Shaping a nanobody against ribosomal protein L33

An arginine stood on a strand of our target, with a leucine and an isoleucine nearby, setting a positive charge amid greasy side chains. That target was ribosomal protein L33 from Selaginella moellendorffii, and the binder was a nanobody.

Target sequence: MAKGGKSKTGRVLIRLISTADTGFFFVSTKNPRNSPQKLELVKFDPRAGKRVPFREATINKPKSNKK

Starting nanobody: QVQLVETGGGLVQAGGSLRLSCAASGNISSIGIMGWFRQAPGKQRELVAAIASNFNTYYADSVKGRFTISRDNTKGSVYLQMNSLKPEDTAVYYCAALVRVSRYDDYRYWGRGTQVTVSS

The predicted pose of the binder on its target:
Amino acid sequence: MAKGGKSKTGRVLIRLISTADTGFFFVSTKNPRNSPQKLELVKFDPRAGKRVPFREATINKPKSNKK
Amino acid sequence: QVQLVETGGGLVQAGGSLRLSCAASGNISSIGIMGWFRQAPGKQRELVAAIASNFNTYYADSVKGRFTISRDNTKGSVYLQMNSLKPEDTAVYYCAALVRVSRYDDYRYWGRGTQVTVSS
Repeated sequence: MAKGGKSKTGRVLIRLISTADTGFFFVSTKNPRNSPQKLELVKFDPRAGKRVPFREATINKPKSNKK
Repeated sequence: QVQLVETGGGLVQAGGSLRLSCAASGNISSIGIMGWFRQAPGKQRELVAAIASNFNTYYADSVKGRFTISRDNTKGSVYLQMNSLKPEDTAVYYCAALVRVSRYDDYRYWGRGTQVTVSS
């Protein structure tokens, strides 16, 4: 696992989650070196039928996975 | 808790095809995104493709048009069809899953990886 260092290509996989509380989300990516703050973007939520803010989910390590 | 097991790697000639499979076990109903990363020797692990439970997809530019990701939500499996393989695709391919733990929080799980070697 190469998580200790910074990657030049460094893109990570994230969820962007509708703030309309519909359960809808997008697959997205970011380079955390270039975007250390969590993303917030206005996008169309088809379950809400309108454009709403979407927020980046925080990625945590599970305690039972030592990697 | 989720465990991921990759299969389908191997040695293939350039221009050939392979299909990778990743089976998830455990609490698979909470998996929001599954995907594939790869790591070649001396290089950093890079995202290749991902697919959400709602079937939205992502592909790295280097693999668009050659690789196809798909998913079976009932089995908790993700697949990567790799066509037109190049020596540059040689790497260990890792399955990953983002599992929802709360509205805005995920855990990320990794598989052990499967080797793909593309010879010229």

Every structure and outcome here came from computational prediction rather than measurement, and real binding may differ. Residues were numbered sequentially along each chain, with no antibody numbering scheme.

The arginine was the target's Arg15, and its neighbours were Leu13 and Ile17. In the starting model, the nanobody's CDR3 ran alongside target residues Thr58 to Pro62, while CDR1, CDR2 and the framework gathered around Leu13. Each candidate carried mutations in the binder and was compared with the baseline, the best design up to that point.

1. We began with Y104D in CDR3, where the tyrosine lay against target Ile17 and Arg55 and made backbone hydrogen bonds with Thr58. Relative to the baseline, predicted binding deteriorated. No reliable pose emerged. Aspartate might have complemented the arginine, but it probably could not replace the ring's broad nonpolar surface.

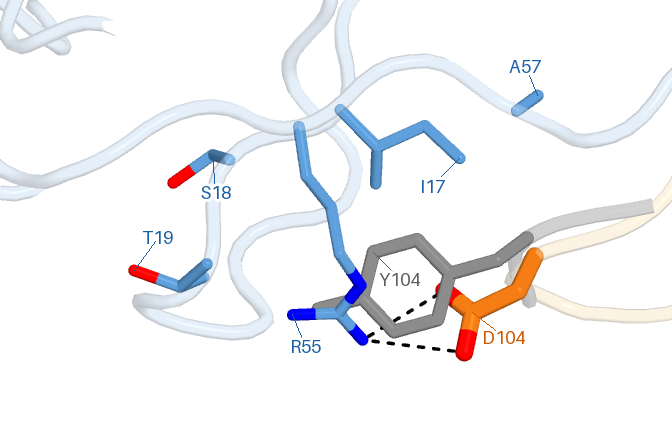
Y104D near target Ile17 and Arg55, with the old side chain in gray, the new one in orange and target residues in blue. In every panel, a dashed line is a polar contact in that particular model; the text counts only contacts that most of the models share.

2. Next came Y58E/Y107E. The CDR2 tyrosine rested on target Thr29, and the CDR3 tyrosine on Asn60, Lys61 and Pro62. The pair was expected to raise affinity and became the baseline. Glu58 only grazed target Val27 and Thr29, while Glu107 kept Asn60 and Pro62. Binder Asn56 gained hydrogen bonds to the target's Phe25 and Val27 backbone. Added negative charge plausibly suited this lysine-rich target, though neither mutation could be credited separately.

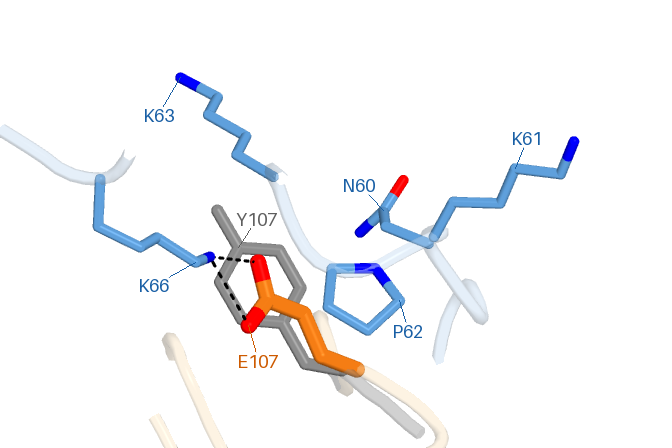
Y107E beside target Asn60, Lys61 and Pro62.

3. Y104Q/E107R/R108W replaced the ring on target Ile17, the glutamate beside Asn60, and an arginine that touched Val12 and Ile59 and paired with Asn60's backbone. With these, the binder was predicted to hold the target far less firmly. It found no dependable placement. Ring loss, charge reversal and added bulk were all possible causes.

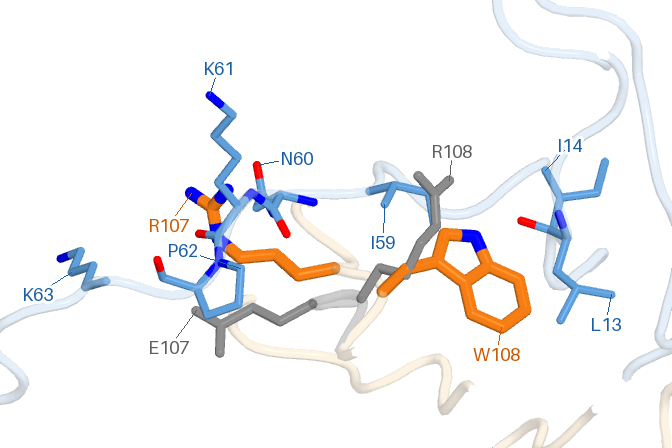
R108W and E107R near target Ile59, Asn60 and Pro62, overlaid on the earlier design's pose.

4. In D106L/E107H, the aspartate had formed a salt bridge with target Arg15 and backbone bonds with Thr58 and Asn60, while the glutamate had touched Asn60 and Pro62. The mutations greatly weakened modelled binding. No credible complex formed, perhaps because leucine could not pair with Arg15 and both negative charges disappeared together.

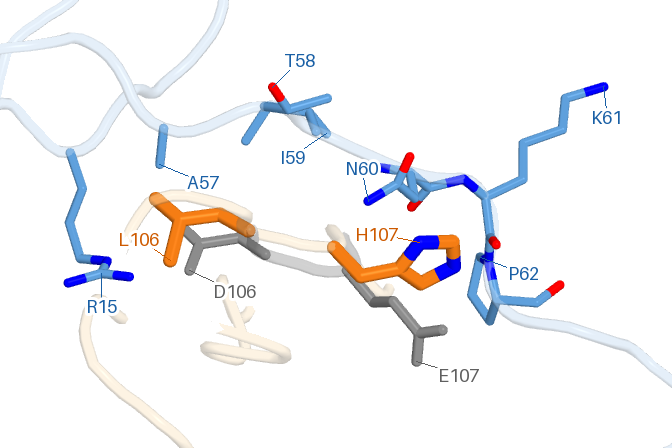
D106L and E107H near target Arg15 and Asn60, superimposed on the earlier pose.

5. A50L/R108K altered a CDR2 alanine touching target Leu13 and the arginine along Val12, Ile59 and Asn60. With these in place, the binder was expected to bind much worse. Its pose was unresolved. Since lysine preserved the charge, crowding by the larger leucine was a reasonable suspicion, but an untested one.

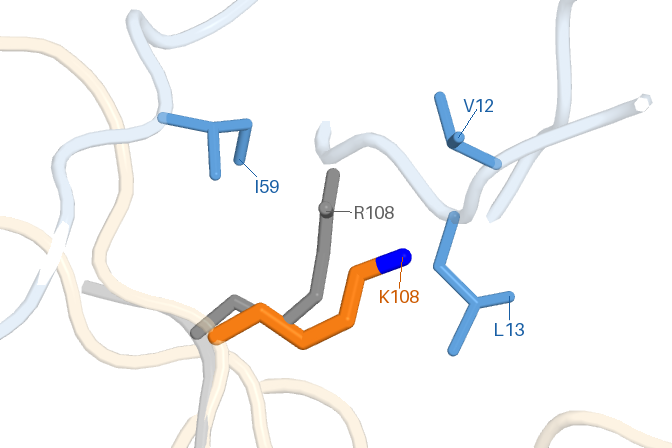
R108K near target Val12, Leu13 and Ile59, placed on the earlier pose.

6. E58Y/R103S changed the glutamate grazing target Val27 and Thr29, and a CDR3 arginine that bridged to Asp21 and hydrogen-bonded to Arg15. Against the baseline, the prediction came out worse. Tyr58 returned to target Thr29, but Ser103 only brushed Arg15 and Ile17. The missing salt bridge may have mattered, as may binder Asn56's lost bond to target Val27.

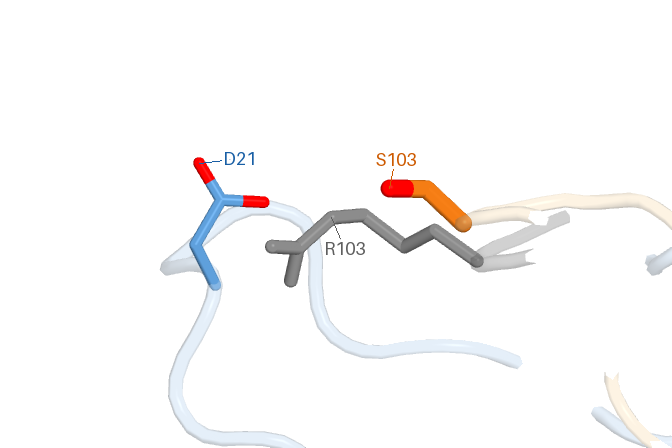
R103S with target Asp21.

7. G32A/Y104F changed a CDR1 glycine skimming target Phe25 and the tyrosine on Ile17 and Arg55. Predicted binding improved, and both mutations were carried forward. Phe104 retained the tyrosine's contacts, suggesting that the hydroxyl was dispensable, and Ala32 lightly touched target Arg15 and Phe25. Binder Phe37 gained target Arg11 and Val12, while CDR2 lost hydrogen bonds, so the contacts offered no simple explanation.

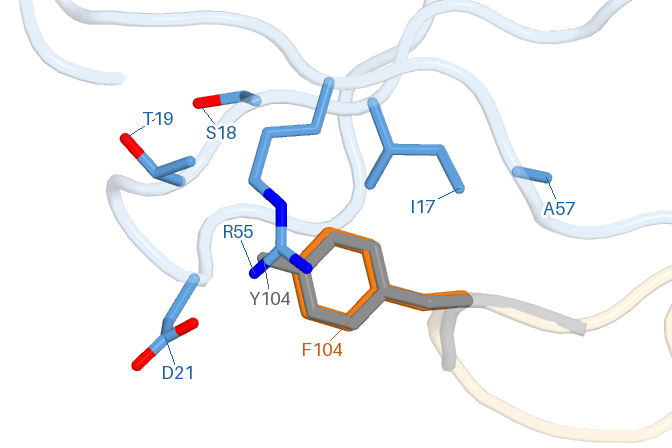
Y104F beside target Ile17, Thr19 and Arg55.

8. G35I/A96L enlarged two residues, in CDR1 and CDR3, that had only faint contact with target Leu13. This was expected to lower affinity sharply. Ile35 reached that leucine, but Leu96 found no steady partner, the pose shifted, and binder Ile33 lost its own contact with Leu13. There was probably too little room for both additions.

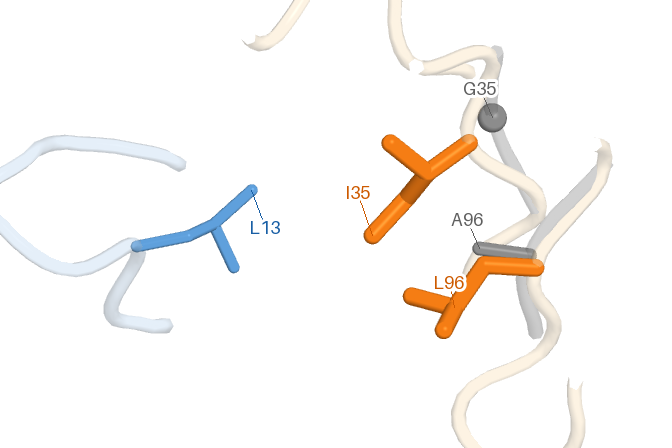
G35I and A96L around target Leu13, with the old binder overlaid on the new pose.

9. N56Q lengthened a CDR2 residue that by then had no consistent target contact. In the model, the binder held the target about as firmly, and the baseline stayed. Gln56 bonded to target Phe25's backbone and touched Phe26 and Val27. Framework contacts with target Lys8 and Gly10 vanished, possibly cancelling the gain.

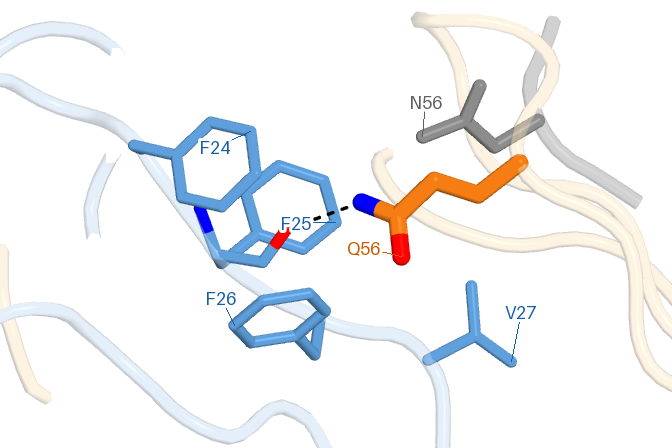
N56Q alongside target Phe25, Phe26 and Val27.

10. I33V/F104Y/R108Q involved an isoleucine touching target Leu13, Arg15, Phe25 and Val27, the ring on Ile17 and Arg55, and the arginine contacting Val12, Ile59 and Leu13's backbone. The mutations left computed binding roughly as it was and were not kept. Val33 and Tyr104 preserved their predecessors' contacts, and Gln108 kept the bond to target Leu13. In this combination, a positive charge at 108 appeared unnecessary.

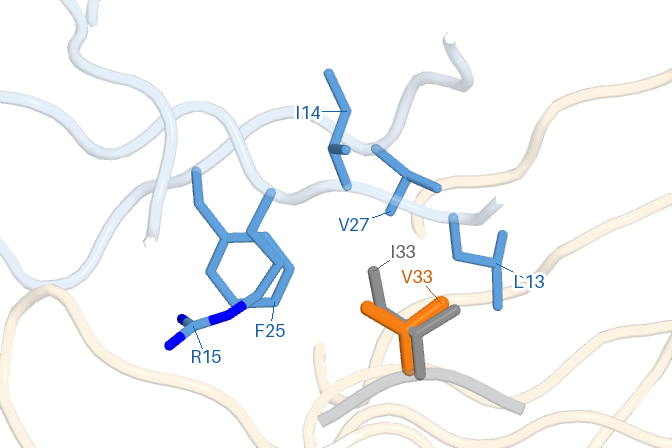
I33V among target Leu13, Arg15, Phe25 and Val27.

11. A52G removed a CDR2 methyl group resting on target Phe25. The binder was predicted to bind about the same, so the alanine stayed. Gly52 only skimmed target Phe25 and Val27, while binder Asn56 regained a bond to Phe25's backbone, perhaps an even trade.

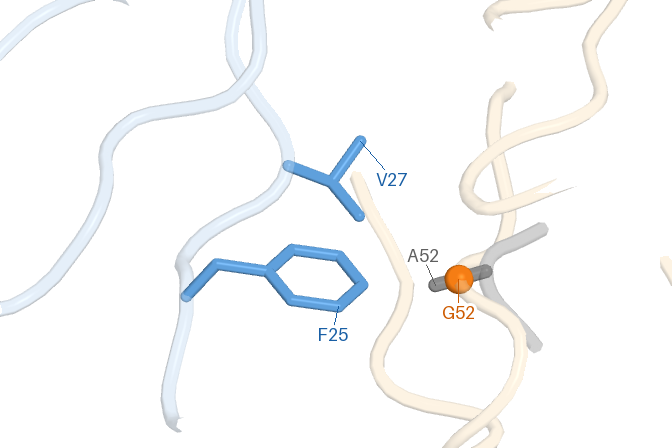
A52G next to target Phe25 and Val27.

12. N56Q/L98Y/S102G combined mutations at the unengaged asparagine, a CDR3 leucine on target Leu13, Ile14 and Arg15, and a serine brushing Arg15. The prediction came out better, making this the baseline. The pose shifted, with Tyr98 spanning target Leu13 and Ile59, Gln56 bonding to the Phe25 and Val27 backbone, and Gly102 making no steady contact. The ring may have linked two nonpolar patches. N56Q alone had been neutral, so the gain seemed to need at least one of its companions.

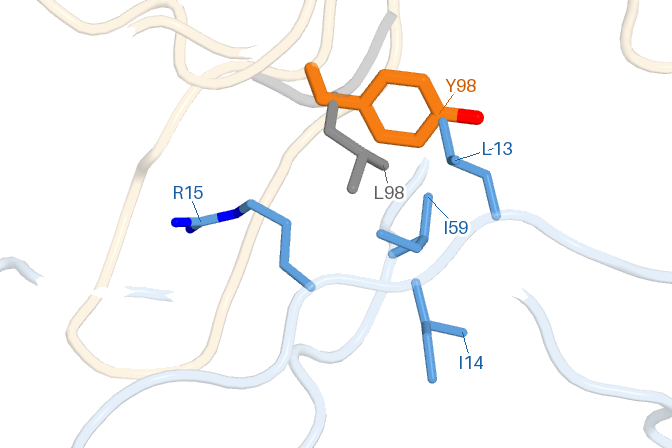
L98Y among target Leu13, Ile14, Arg15 and Ile59.

13. A52M/R103Y/D105L replaced the alanine on target Phe25, the arginine bonded to Thr19 and Asp21, and an aspartate hydrogen-bonded to Asn60. Predicted binding deteriorated badly. The complex had no trustworthy arrangement, possibly because polar partners were removed while methionine crowded CDR2.

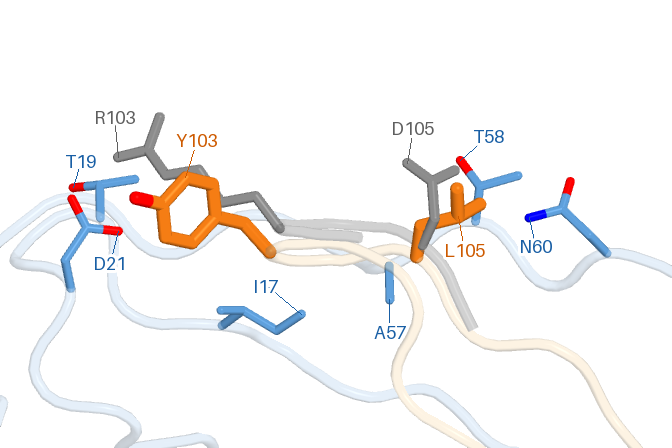
R103Y and D105L near target Thr19, Asp21 and Asn60, laid over the earlier pose.

14. S53G/Y98R changed a CDR2 serine just reaching target Phe25 and the tyrosine across Leu13 and Ile59. Affinity was expected to fall steeply. No clear binding mode remained. Arginine would put a positive charge on a nonpolar patch near target Arg15, although glycine might also have loosened CDR2.

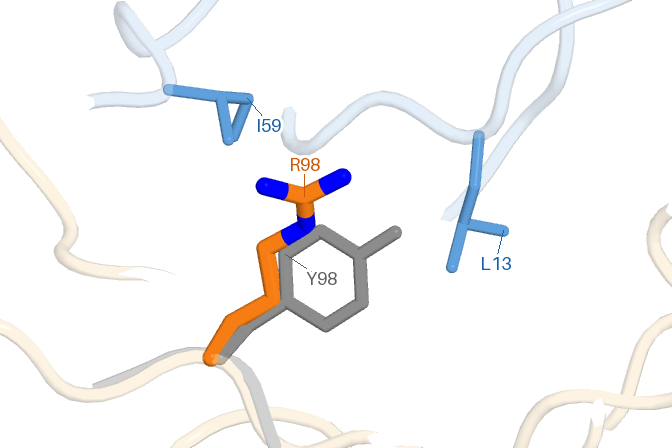
Y98R near target Leu13 and Ile59, shown on the earlier pose.

15. R100D/Y109F altered a CDR3 arginine lying against target Arg15 and a tyrosine on Pro62. The modelled binder held the target far less firmly. It had no settled pose, although charge alone would have favored aspartate. The arginine's long side chain or the tyrosine's hydroxyl may have mattered, but the contacts could not tell us.

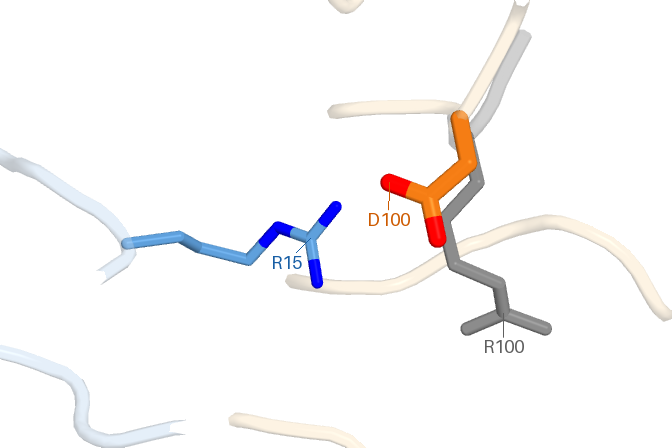
R100D beside target Arg15, mapped onto the earlier pose.

16. R108P replaced the arginine that touched target Ile59 and paired with Asn60's backbone. This weakened predicted binding. Proline touched target Ile59 and Pro62, but the backbone pairing was gone, and binder Asp106 also lost a bond to Asn60. Proline has no backbone NH to donate, which likely disrupted the pairing.

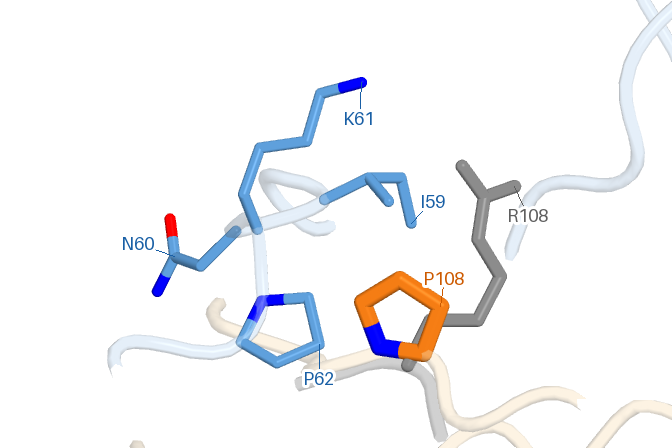
R108P along target Ile59, Asn60 and Pro62.

17. A52G returned on the newer baseline, where the alanine still rested on target Phe25. This time the binder was predicted to bind better, and the mutation was kept. Gly52 again only skimmed target Phe25 and Val27, but framework Asp61 gained a salt bridge with target Lys8. Removing the methyl may have let this pose settle differently, which would explain why the effect depended on the background.

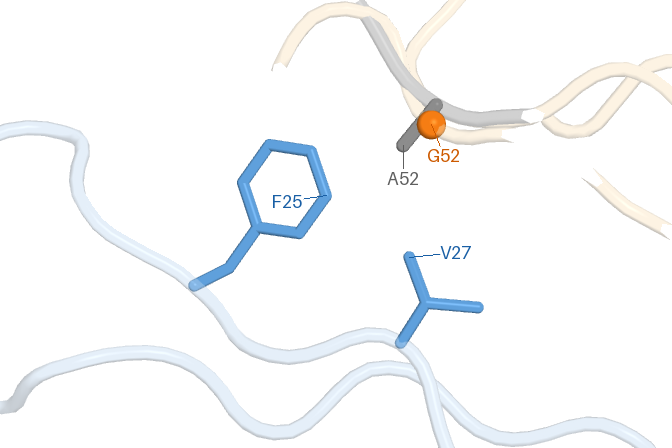
A52G with target Phe25 and Val27.

18. R100Y/F104E changed the arginine against target Arg15 and the ring on Ile17, Thr19 and Arg55. Against the baseline, computed binding was worse. Tyr100 scarcely reached target Arg15. Glu104 formed a salt bridge with target Arg55 and kept the Thr58 backbone bonds, but lost Ile17 and Thr19. As with aspartate, charge seemed a poor substitute for the ring, though R100Y may have contributed.

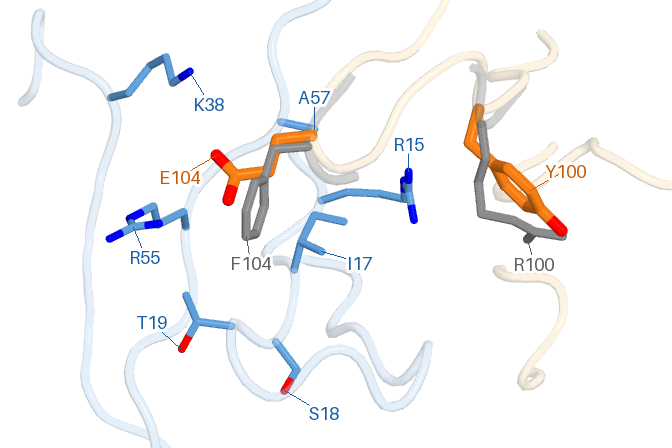
F104E and R100Y near target Arg15, Ile17 and Arg55.

19. E107Y restored the original tyrosine where glutamate touched target Asn60 and Pro62. Predicted binding deteriorated markedly. Tyr107 kept only Asn60, and binder Gln56 lost its bonds to the target's Phe25 and Val27 backbone. This single mutation supported glutamate here, perhaps for its attraction to nearby target lysines, although no salt bridge had been seen.

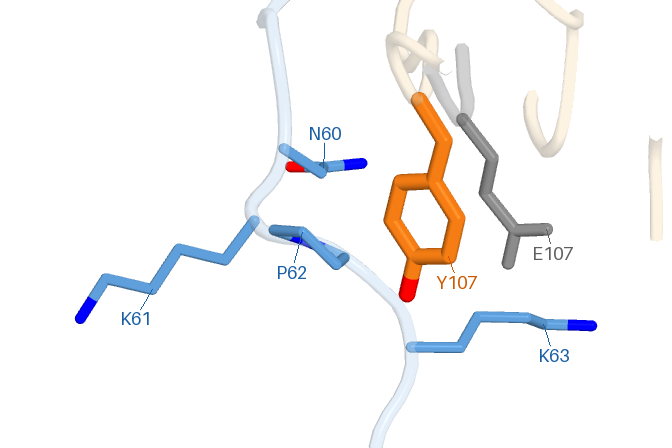
E107Y beside target Asn60, Lys61 and Pro62.

The best design overall was candidate 17, carrying G32A/A52G/N56Q/Y58E/L98Y/S102G/Y104F/Y107E. It was predicted to bind far better than the starting nanobody, with a confidently modelled interface.

Final sequence: QVQLVETGGGLVQAGGSLRLSCAASGNISSIAIMGWFRQAPGKQRELVAAIGSNFQTEYADSVKGRFTISRDNTKGSVYLQMNSLKPEDTAVYYCAAYVRVGRFDDERYWGRGTQVTVSS

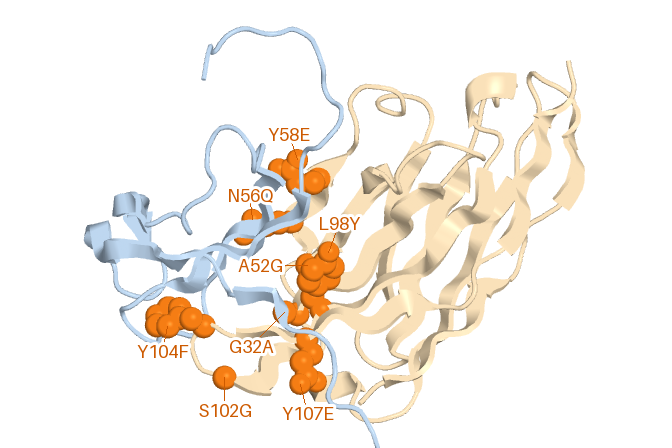
The final complex, with the target in pale blue, the binder in pale orange and side chains that differ from the start as orange spheres.

So what did this target want? The predictions favored a CDR3 whose backbone paired with target Thr58 and Asn60 through binder positions 104, 106 and 108. They favored an aromatic ring at 104 over target Ile17, and glutamate at 107. The best design also kept Asp106 paired with target Arg15, Arg103 with Asp21, and Arg100 against Arg15, although these were only changed alongside other mutations.

Around target Leu13, the favored design offered nonpolar surface from Ile33, Phe37, Leu47 and Tyr98, with small residues at 35, 50 and 96. Along target Phe25 to Val27, it used Gln56 to bond to the backbone and, in that setting, glycine at 52.

The predictions argued against proline at 108, an acid in place of the ring at 104, and tyrosine at 107. Less certainly, they discouraged extra bulk around target Leu13 and arginine at 98. Negative charge was no general recipe for this basic target, since candidates that traded a long or aromatic side chain for an acid at 100 or 104 were all predicted to bind worse.